Editing an antibody Fv against a DjlA domain protein

The target is a co-chaperone DjlA N-terminal domain-containing protein from Bacteroidota.

Target sequence: MTDKERLYEHMGELIYAIAMADGKIQKEEQDAIDEILKNHKWASNIKWSFDYEKEHHHTVREVYHKVMSYCIAHGPSEEYVEFVDVMIRVADASNGIDEDEYALINEFSYKLSEHFQGDLDKLH

Starting Fv, numbered sequentially along each chain: VH: QVQLVQSGAEVKKPGASVKVSCKASGYTLKYGTLNWMRQAPGQGLEWMGWILLTSGYTTYADKFQGRVTFTLDTSISTAYMELSRLRSDDTAVYYCARSRGVLIIGYGLPIWGQGTLVTVSS VL: DVVMTQSPLSLPVTLGQPASISCRSSQSLLLTDDINLLHWYLQKPGQSPQLLIYEASNRESGVPDRFSGSGSGTDFTLKISRVEAEDVGVYYCMQARHKLPTFGQGTKLEIK

The two are predicted to dock like this:
């Protein structure tokens, strides 16, 4: 499994965490997820990890910490911008981003920026 | 040197639409957000919304939802804000501003366009 | 919406003297660790806003060290240790911790 394949499996985990923030995946969120996957090069990796997390009933906090720990350990990636974009699109799908979802997305983006700010700017 | 250069001043009648451009130079419109603010004469700053530069995904302040549209033309490094059904209280200077850093949410706005005066009068 | 309240709204200052501007948020702006998503801007007469302080206490590049920011949670302060003529303008705080960023009303700094 390539580094890229593993990275996009973590995207599936983040989508699960955002969609399950209130205990259920709402229809509007599922529709947004389906649209993200529709023509995505890594759709199979994203979907596999999303389905895995759904079947294993991991908590949102467990999934978030797992993904954050992986990203910190493996260094900066251009794809982190896409991760934030996808989380926002899923969170906004139902009735706009609620406060818990916004906080999770903000924490992810700022924590990675604080660890890798110089390196992420170089990828620009 | 990163710069945002906005289109020139406009005078519009009530009920019309306006489209303000914001062109980036010295930087690609690839990462972060582009934010739009306005400032009525003698008043404070008001955030209108932002567009994600990676995807074109937009978020609008509730006040402007349904009247404003942000778009992006990456081929010419230019963003647009269109405000429809103009009223006299839409008279303001409109600003575009670019977020700090490549990961997007909640950073300050270090780079602003020069502003575009839109006057709505009968 | 998160309400940002600045004090004072008008601040006349003698050249060379210190100035202090308060910004209070209706909700905590603390994200994680010591990160507060509160930013300060200066709008000089006839100009676009310019970023002074980001994340409550970090000076933007090119901003003189007489400007400093402090505070956490709901209460934040911008200080100018010795006001100069070029510091005239309207100062805004902005929160971006919560969805729908919001600005304070502005504090107009003038030389007496």
């Amino acid at each position: 499994m390539t580094d890229k394949e593993r990275l996009y499996e973590h995207m599936g985990e983040l989508i699960y965490a955002i969609a399950m923030a209130d205990g259920k995946i709402q229809k509007e969120e599922q529709d947004a997820i389906d649209e993200i996957l529709k023509n995505h090069k890594w759709a199979s990796n994203i979907k596999w990890s999303f389905d895995y997390e759904k079947e294993h009933h991991h908590t949102v906090r467990e999934v978030y910490h797992k993904v954050m720990s992986y990203c910190i350990a493996h260094g900066p990636s251009e794809e982190y911008v896409e991760f934030v974009d996808v989380m926002i699109r899923v969170a906004d799908a139902s009735n706009g981003i609620d406060e818990d979802e916004y906080a999770l997305i903000n924490e992810f983006s700022y924590k990675l920026s604080e660890h890798f700010q110089g390196d992420l700017d170089k990828l620009h | 040197q990163v710069q945002l250069v906005q289109s020139g001043a406009e005078v519009k009648k009530p009920g019309a639409s306006v489209k303000v451009s914001c062109k980036a130079s010295g930087y690609t419109l690839k990462y972060g957000t582009l934010n739009w603010m306005r400032q009525a004469p003698g008043q404070g700053l008001e955030w209108m919304g932002w567009i994600l530069l990676t995807s074109g995904y937009t978020t609008y302040a509730d006040k402007f939802q349904g009247r404003v549209t942000f778009t992006l033309d990456t081929s010419i490094s230019t963003a647009y804000m269109e405000l429809s059904r103009l009223r006299s209280d839409d008279t303001a200077v409109y600003y575009c501003a670019r977020s700090r850093g490549v990961l997007i949410i909640g950073y300050g706005l270090p780079i602003w366009g020069q502003g575009t005066l839109v006057t709505v009068s009968s | 919406d998160v309400v940002m309240t600045q004090s004072p709204l008008s601040l006349p200052v003698t050249l060379g003297q210190p100035a202090s501007i308060s910004c209070r948020s209706s909700q905590s702006l603390l994200l994680t660790d010591d990160i507060n998503l509160l930013h300060w801007y200066l709008q000089k007469p006839g100009q676009s806003p310019q970023l002074l302080i980001y994340e409550a206490s970090n000076r933007e590049s090119g901003v003189p060290d007489r400007f400093s920011g402090s505070g956490s949670g709901t209460d934040f302060t911008l200080k100018i240790s010795r006001v100069e003529a070029e510091d005239v303008g309207v100062y805004y705080c902005m929160q971006a911790r919560h969805k729908l960023p919001t600005f304070g009303q502005g504090t107009k700094l003038e030389i007496k």

All structures and changes in binding described here are computed predictions, not measurements.

The first step makes three light-chain edits: I35V, A96T and P101H. Light Ile35 grazes target Tyr110, light Ala96 makes a backbone hydrogen bond to target Tyr102, and light Pro101 has no consistent contact. The result is a predicted gain, and this design becomes the parent for further edits. Light Val35 rests more fully against target Tyr110, light Thr96 keeps the backbone bond, and light His101 just reaches target Tyr102. A better fit around these tyrosines may explain the gain, though no single edit can be credited.

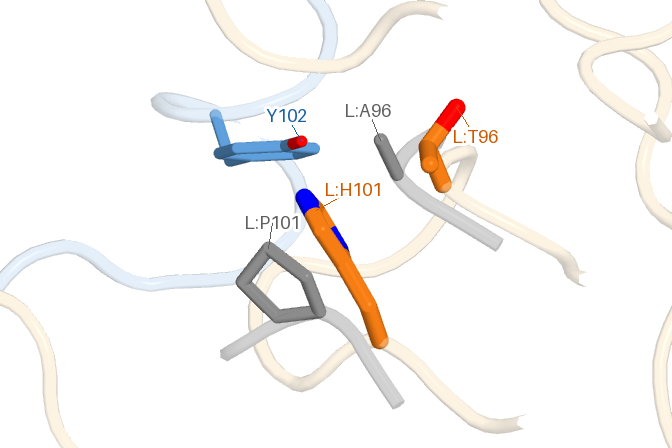
Light A96T and P101H near target Tyr102, with old side chains gray, new ones orange and target residues blue. Only one of the repeated predictions is pictured each time, with dashes for its possible hydrogen bonds; a bond that most other predictions lack is treated as absent in the text.

Next come heavy T54H and light K99I. Heavy Thr54 hydrogen-bonds to target Asp85. Light Lys99 lies against target Ile97 and Tyr102, hydrogen-bonds to the Ile97 backbone, and uses its own backbone to bond to target Glu99. Predicted binding is about the same, so the parent stays. Heavy His54 trades its hydrogen bond for contact with target Val81 and Asp85, while light Ile99 loses only the bond to target Ile97. Nonpolar contact may make up for the missing bonds.

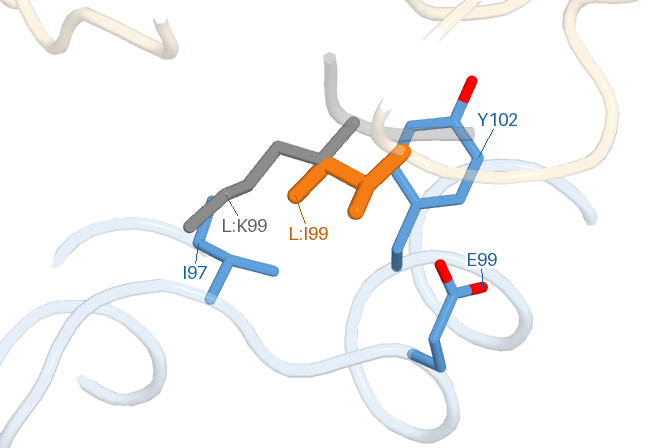
Light K99I beside target Ile97, Glu99 and Tyr102.

Heavy L52N and Y57D change a leucine touching target Ile88 and a tyrosine touching target Asp92 and Ile97. The variant is predicted to bind more weakly. Heavy Asn52 scarcely reaches target Ile88, and heavy Asp57 puts a negative charge beside target Asp92. Lost hydrophobic contact and charge repulsion are both plausible causes.

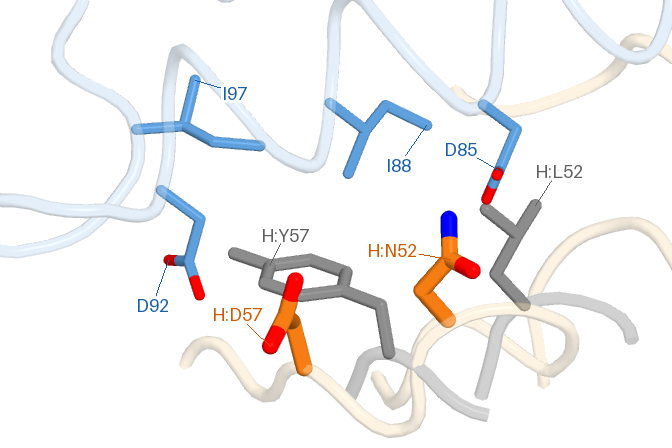
Heavy L52N and Y57D with target Asp85, Ile88, Asp92 and Ile97.

Step four combines heavy Y31K, heavy S55N and light K99E. Heavy Tyr31 leans on target Val81 and His124, heavy Ser55 brushes target Asp85, and light Lys99 holds target Ile97, Glu99 and Tyr102. Together they bring a predicted loss. Heavy Lys31 adds a hydrogen bond to the target Leu123 backbone, and heavy Asn55 adds one to target Asp85, but light Glu99 retains only target Tyr102. An acid may be poorly suited to a site so near target Glu99.

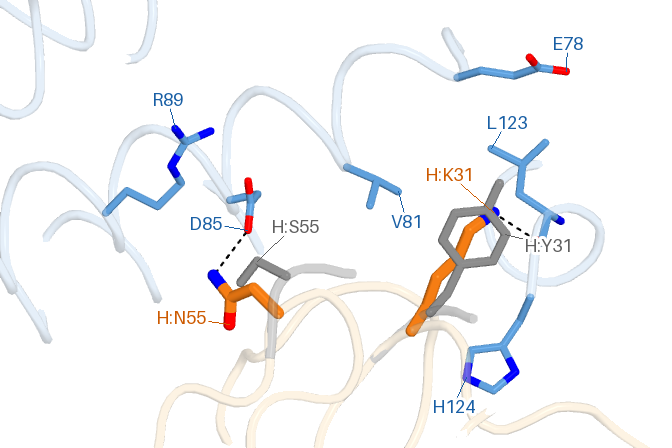
Heavy Y31K and S55N with target Val81, Asp85, Leu123 and His124.

Heavy Y31E and light K99L revisit the tyrosine on target Val81 and His124 and the lysine on target Ile97, Glu99 and Tyr102. Predicted binding hardly moves, and neither edit is kept. Heavy Glu31 touches only target Val81. Light Leu99 loses the hydrogen bonds but stays against target Ile97 and Tyr102, which suggests that covering this pair matters more.

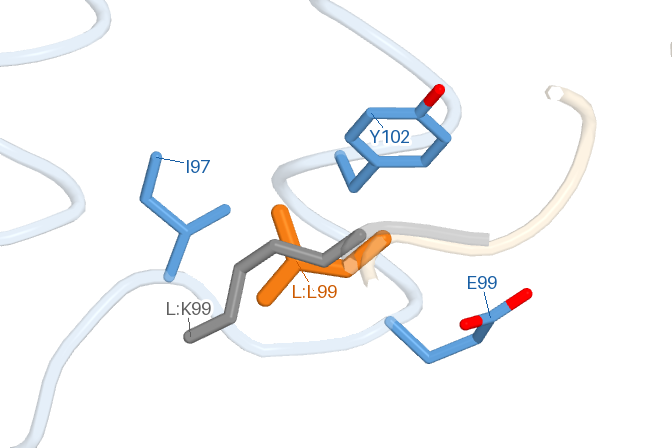
Light K99L with target Ile97, Glu99 and Tyr102.

In step six, heavy Y31L replaces the same tyrosine at target Val81 and His124, and light V35F replaces the valine on target Tyr110. The prediction is essentially unchanged. Heavy Leu31 keeps only target Val81, while light Phe35 spreads across target Tyr110, Lys111 and Glu114. Losses elsewhere, including the salt bridge from light Arg97 to target Glu99, may offset the wider contact.

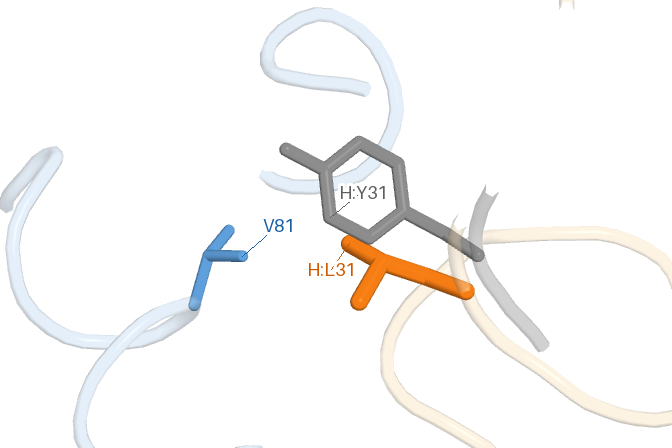
Heavy Y31L at target Val81, with the old binder laid onto the new pose.

Heavy G101S is then paired with light K99I. The glycine has no regular partner, while the lysine contacts target Ile97, Glu99 and Tyr102. There is neither a predicted gain nor a loss. Heavy Ser101 only skims target Ser113, probably too lightly to matter, and light Ile99 again preserves most of the lysine's contacts.

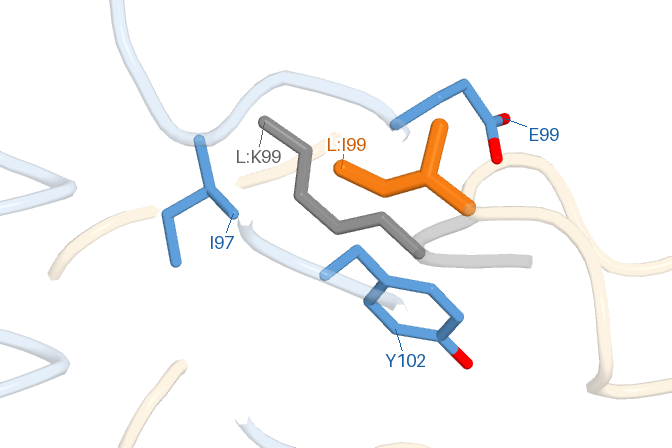
Light K99I among target Ile97, Glu99 and Tyr102.

Step eight makes heavy L103W and light R97E. Heavy Leu103, in CDR-H3, sits among target Tyr80, Val81, Ser109 and Leu120, and light Arg97 forms the salt bridge to target Glu99. The pair is predicted to destabilize the complex. Heavy Trp103 reaches target Val84 and Leu112 but loses Leu120 and a backbone bond to Ser109, while light Glu97 makes only glancing contacts. The bulky ring may fit poorly, the reversed charge may be unwelcome near target Glu99, or both.

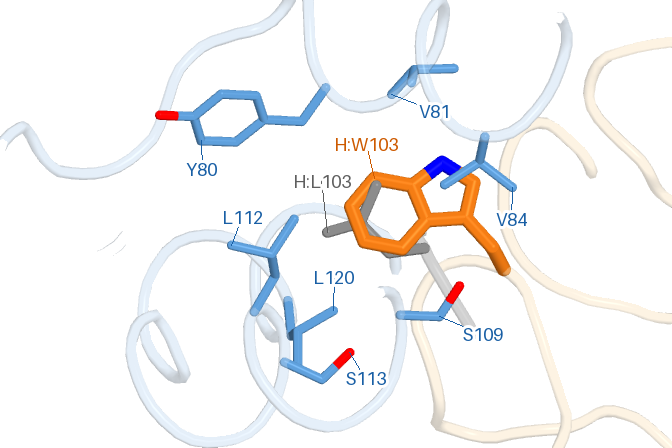
Heavy L103W among target Tyr80, Val81, Val84, Ser109, Leu112 and Leu120.

Heavy Y31L and Y107F alter two tyrosines, the first on target Val81 and His124, the second on target Tyr110. This design is predicted to bind about as well as the parent, which stays. Heavy Leu31 still meets target Val81, and heavy Phe107 still meets target Tyr110, suggesting that the ring can do its job without the hydroxyl.

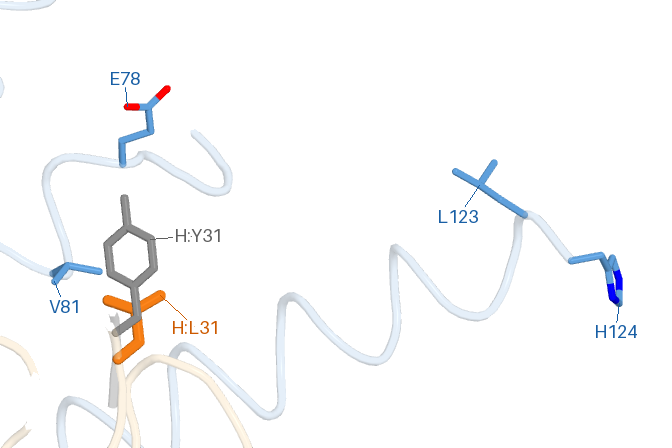
Heavy Y31L near target Glu78, Val81, Leu123 and His124.

Step ten introduces heavy I104Y and light L31W. Heavy Ile104 touches target Ser113, and light Leu31 lies along target Ala103, Asn106 and Glu107. A large predicted loss follows. Both new rings contact target Tyr110, with heavy Tyr104 leaving target Ser113 and light Trp31 leaving target Ala103. They may crowd a residue already flanked by light Val35 and heavy Tyr107, though the contacts alone do not explain the size of the loss.

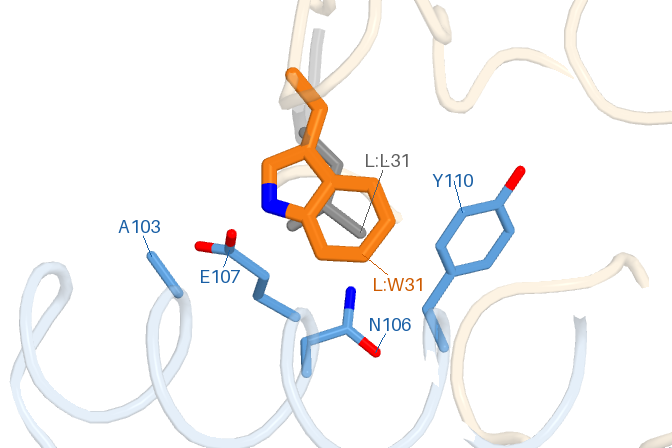
Light L31W beside target Ala103, Asn106, Glu107 and Tyr110.

Light L31H and K99E change that leucine on target Ala103, Asn106 and Glu107, along with the lysine on target Ile97, Glu99 and Tyr102. The edited Fv is predicted to bind more weakly. Light His31 gains a hydrogen bond to the target Glu107 backbone but loses target Asn106, and light Glu99 again keeps only target Tyr102. Both designs carrying K99E lose the same contacts at that position, which casts suspicion on the acid without isolating it.

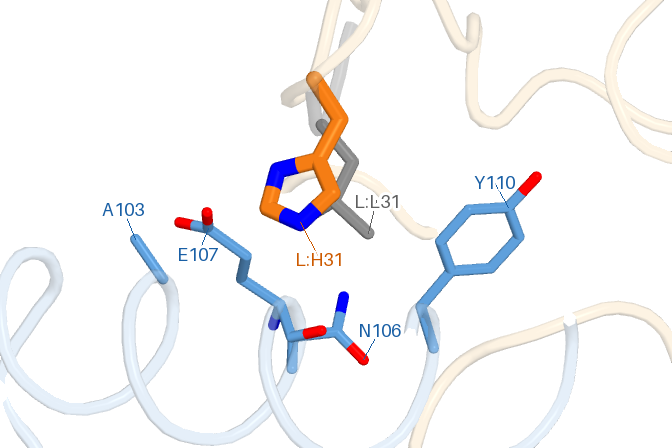
Light L31H with target Ala103, Asn106, Glu107 and Tyr110.

Step twelve tries heavy Y107W and light T96F, where the tyrosine rests on target Tyr110 and the threonine's backbone bonds to target Tyr102. The complex is predicted to be about as stable as before, and the parent stands. Heavy Trp107 adds contact with target Ser113, and light Phe96 keeps the backbone bond. Alanine, threonine and phenylalanine all make that bond, which may explain the position's tolerance.

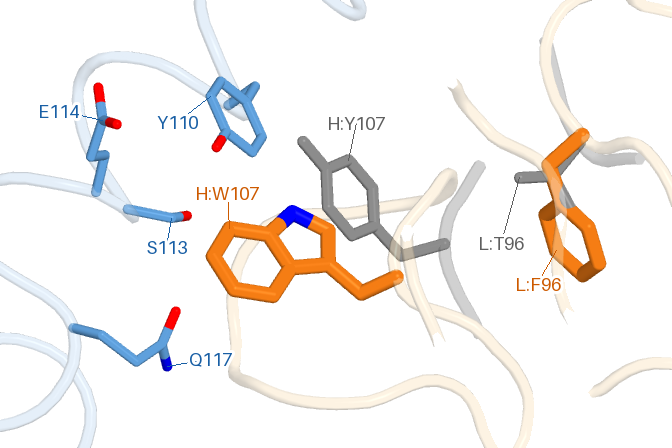
Heavy Y107W and light T96F, with target Tyr110, Ser113, Glu114 and Gln117.

Heavy I104R and light K99L replace the isoleucine on target Ser113 and the lysine on target Ile97, Glu99 and Tyr102. This variant is predicted to bind more tightly and becomes the parent. Heavy Arg104 only grazes target Ser113, light Leu99 keeps all but the hydrogen bond to target Ile97, and the light Arg97 salt bridge disappears. These contacts do not explain the gain. K99L brought no predicted benefit alongside heavy Y31E, so the credit remains uncertain.

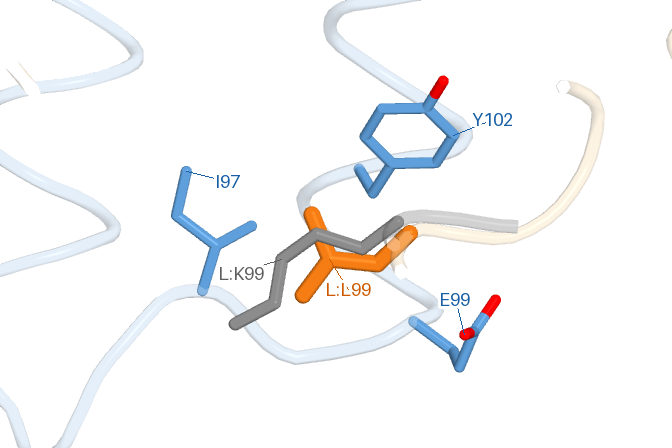
Light K99L against target Ile97, Glu99 and Tyr102.

From this parent, heavy R104D and light L99R swap the arginine at the edge of target Ser113 and the leucine on target Ile97, Glu99 and Tyr102. Predicted binding stays level, and the edits are set aside. Heavy Asp104 makes similarly faint contact, while light Arg99 restores the bond to the target Ile97 backbone. A positive charge at heavy 104 therefore seems inessential, unless the two edits offset each other.

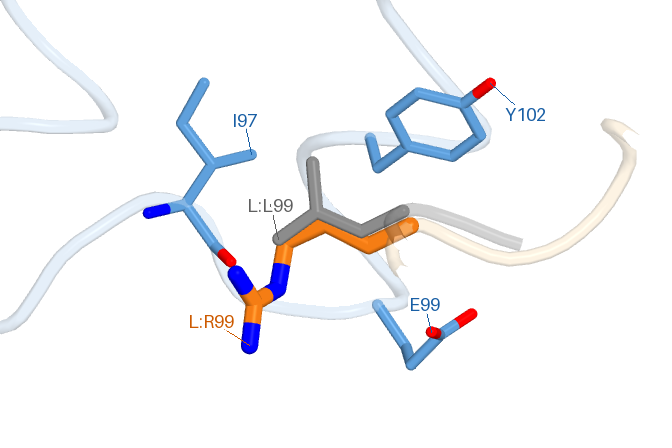
Light L99R with target Ile97, Glu99 and Tyr102.

Step fifteen makes heavy S55R and L103G. The serine hydrogen-bonds to target Asp85, and the leucine nestles among target Tyr80, Val81, Val84, Ser109, Leu112 and Leu120. The edits are predicted to destabilize the complex. Heavy Arg55 forms a salt bridge with target Asp85 but approaches the like charge of target Arg89. Heavy Gly103 offers only a backbone bond to target Ser109. Emptying that hydrophobic site is a likely cost, and repulsion may add to it.

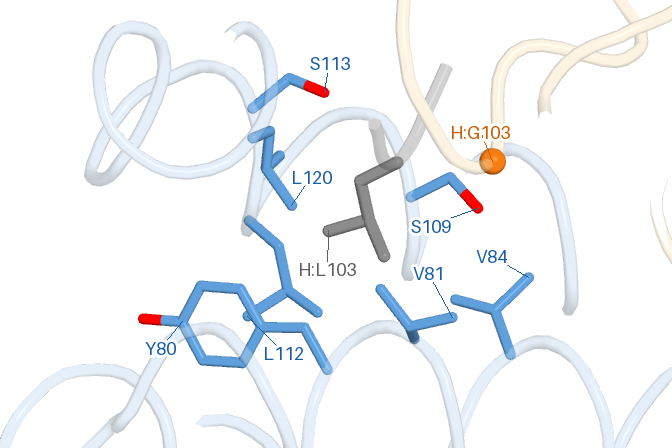
Heavy L103G among target Tyr80, Val81, Val84, Ser109, Leu112 and Leu120.

The best design comes from step thirteen and carries heavy I104R with light I35V, A96T, K99L and P101H. It shows a large predicted gain over the start, with moderate confidence in the modelled interface.

Final Fv: VH: QVQLVQSGAEVKKPGASVKVSCKASGYTLKYGTLNWMRQAPGQGLEWMGWILLTSGYTTYADKFQGRVTFTLDTSISTAYMELSRLRSDDTAVYYCARSRGVLRIGYGLPIWGQGTLVTVSS VL: DVVMTQSPLSLPVTLGQPASISCRSSQSLLLTDDVNLLHWYLQKPGQSPQLLIYEASNRESGVPDRFSGSGSGTDFTLKISRVEAEDVGVYYCMQTRHLLHTFGQGTKLEIK

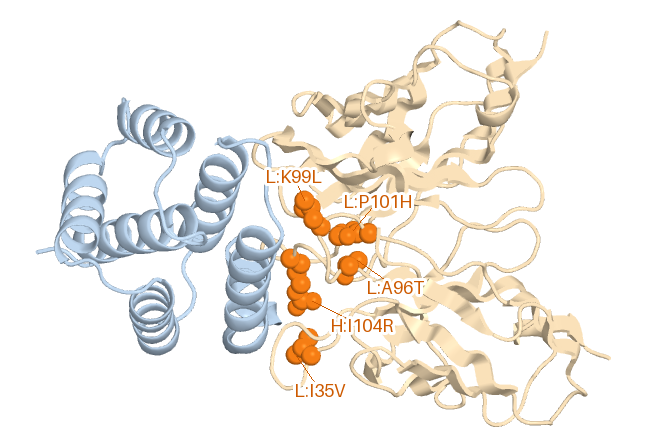
The final complex, with the target pale blue, the binder pale orange and side chains that differ from the start as orange spheres.

The predictions favor nonpolar side chains of suitable size against the target's helices, although edits always came in groups, so each preference is an inference. Leucine suits heavy 103, in the hydrophobic site around target Tyr80, Val81 and Leu120. It also suits heavy 52, on target Ile88, and light 31, along target Asn106 and Glu107. Tyrosine fits heavy 57, and target Tyr110 is well served by an aromatic at heavy 107 together with light Val35. Light 99 needs to cover target Ile97 and Tyr102, as leucine, isoleucine, lysine and arginine all do. Small polar residues at heavy 54 and 55 supply hydrogen bonds to target Asp85, while heavy 31 and light 96 tolerate variety.

The predictions argue against acids at heavy 57, light 97 and light 99, near the target's own Asp92 and Glu99. They also disfavor glycine or tryptophan at heavy 103, and especially large rings placed at heavy 104 and light 31 together.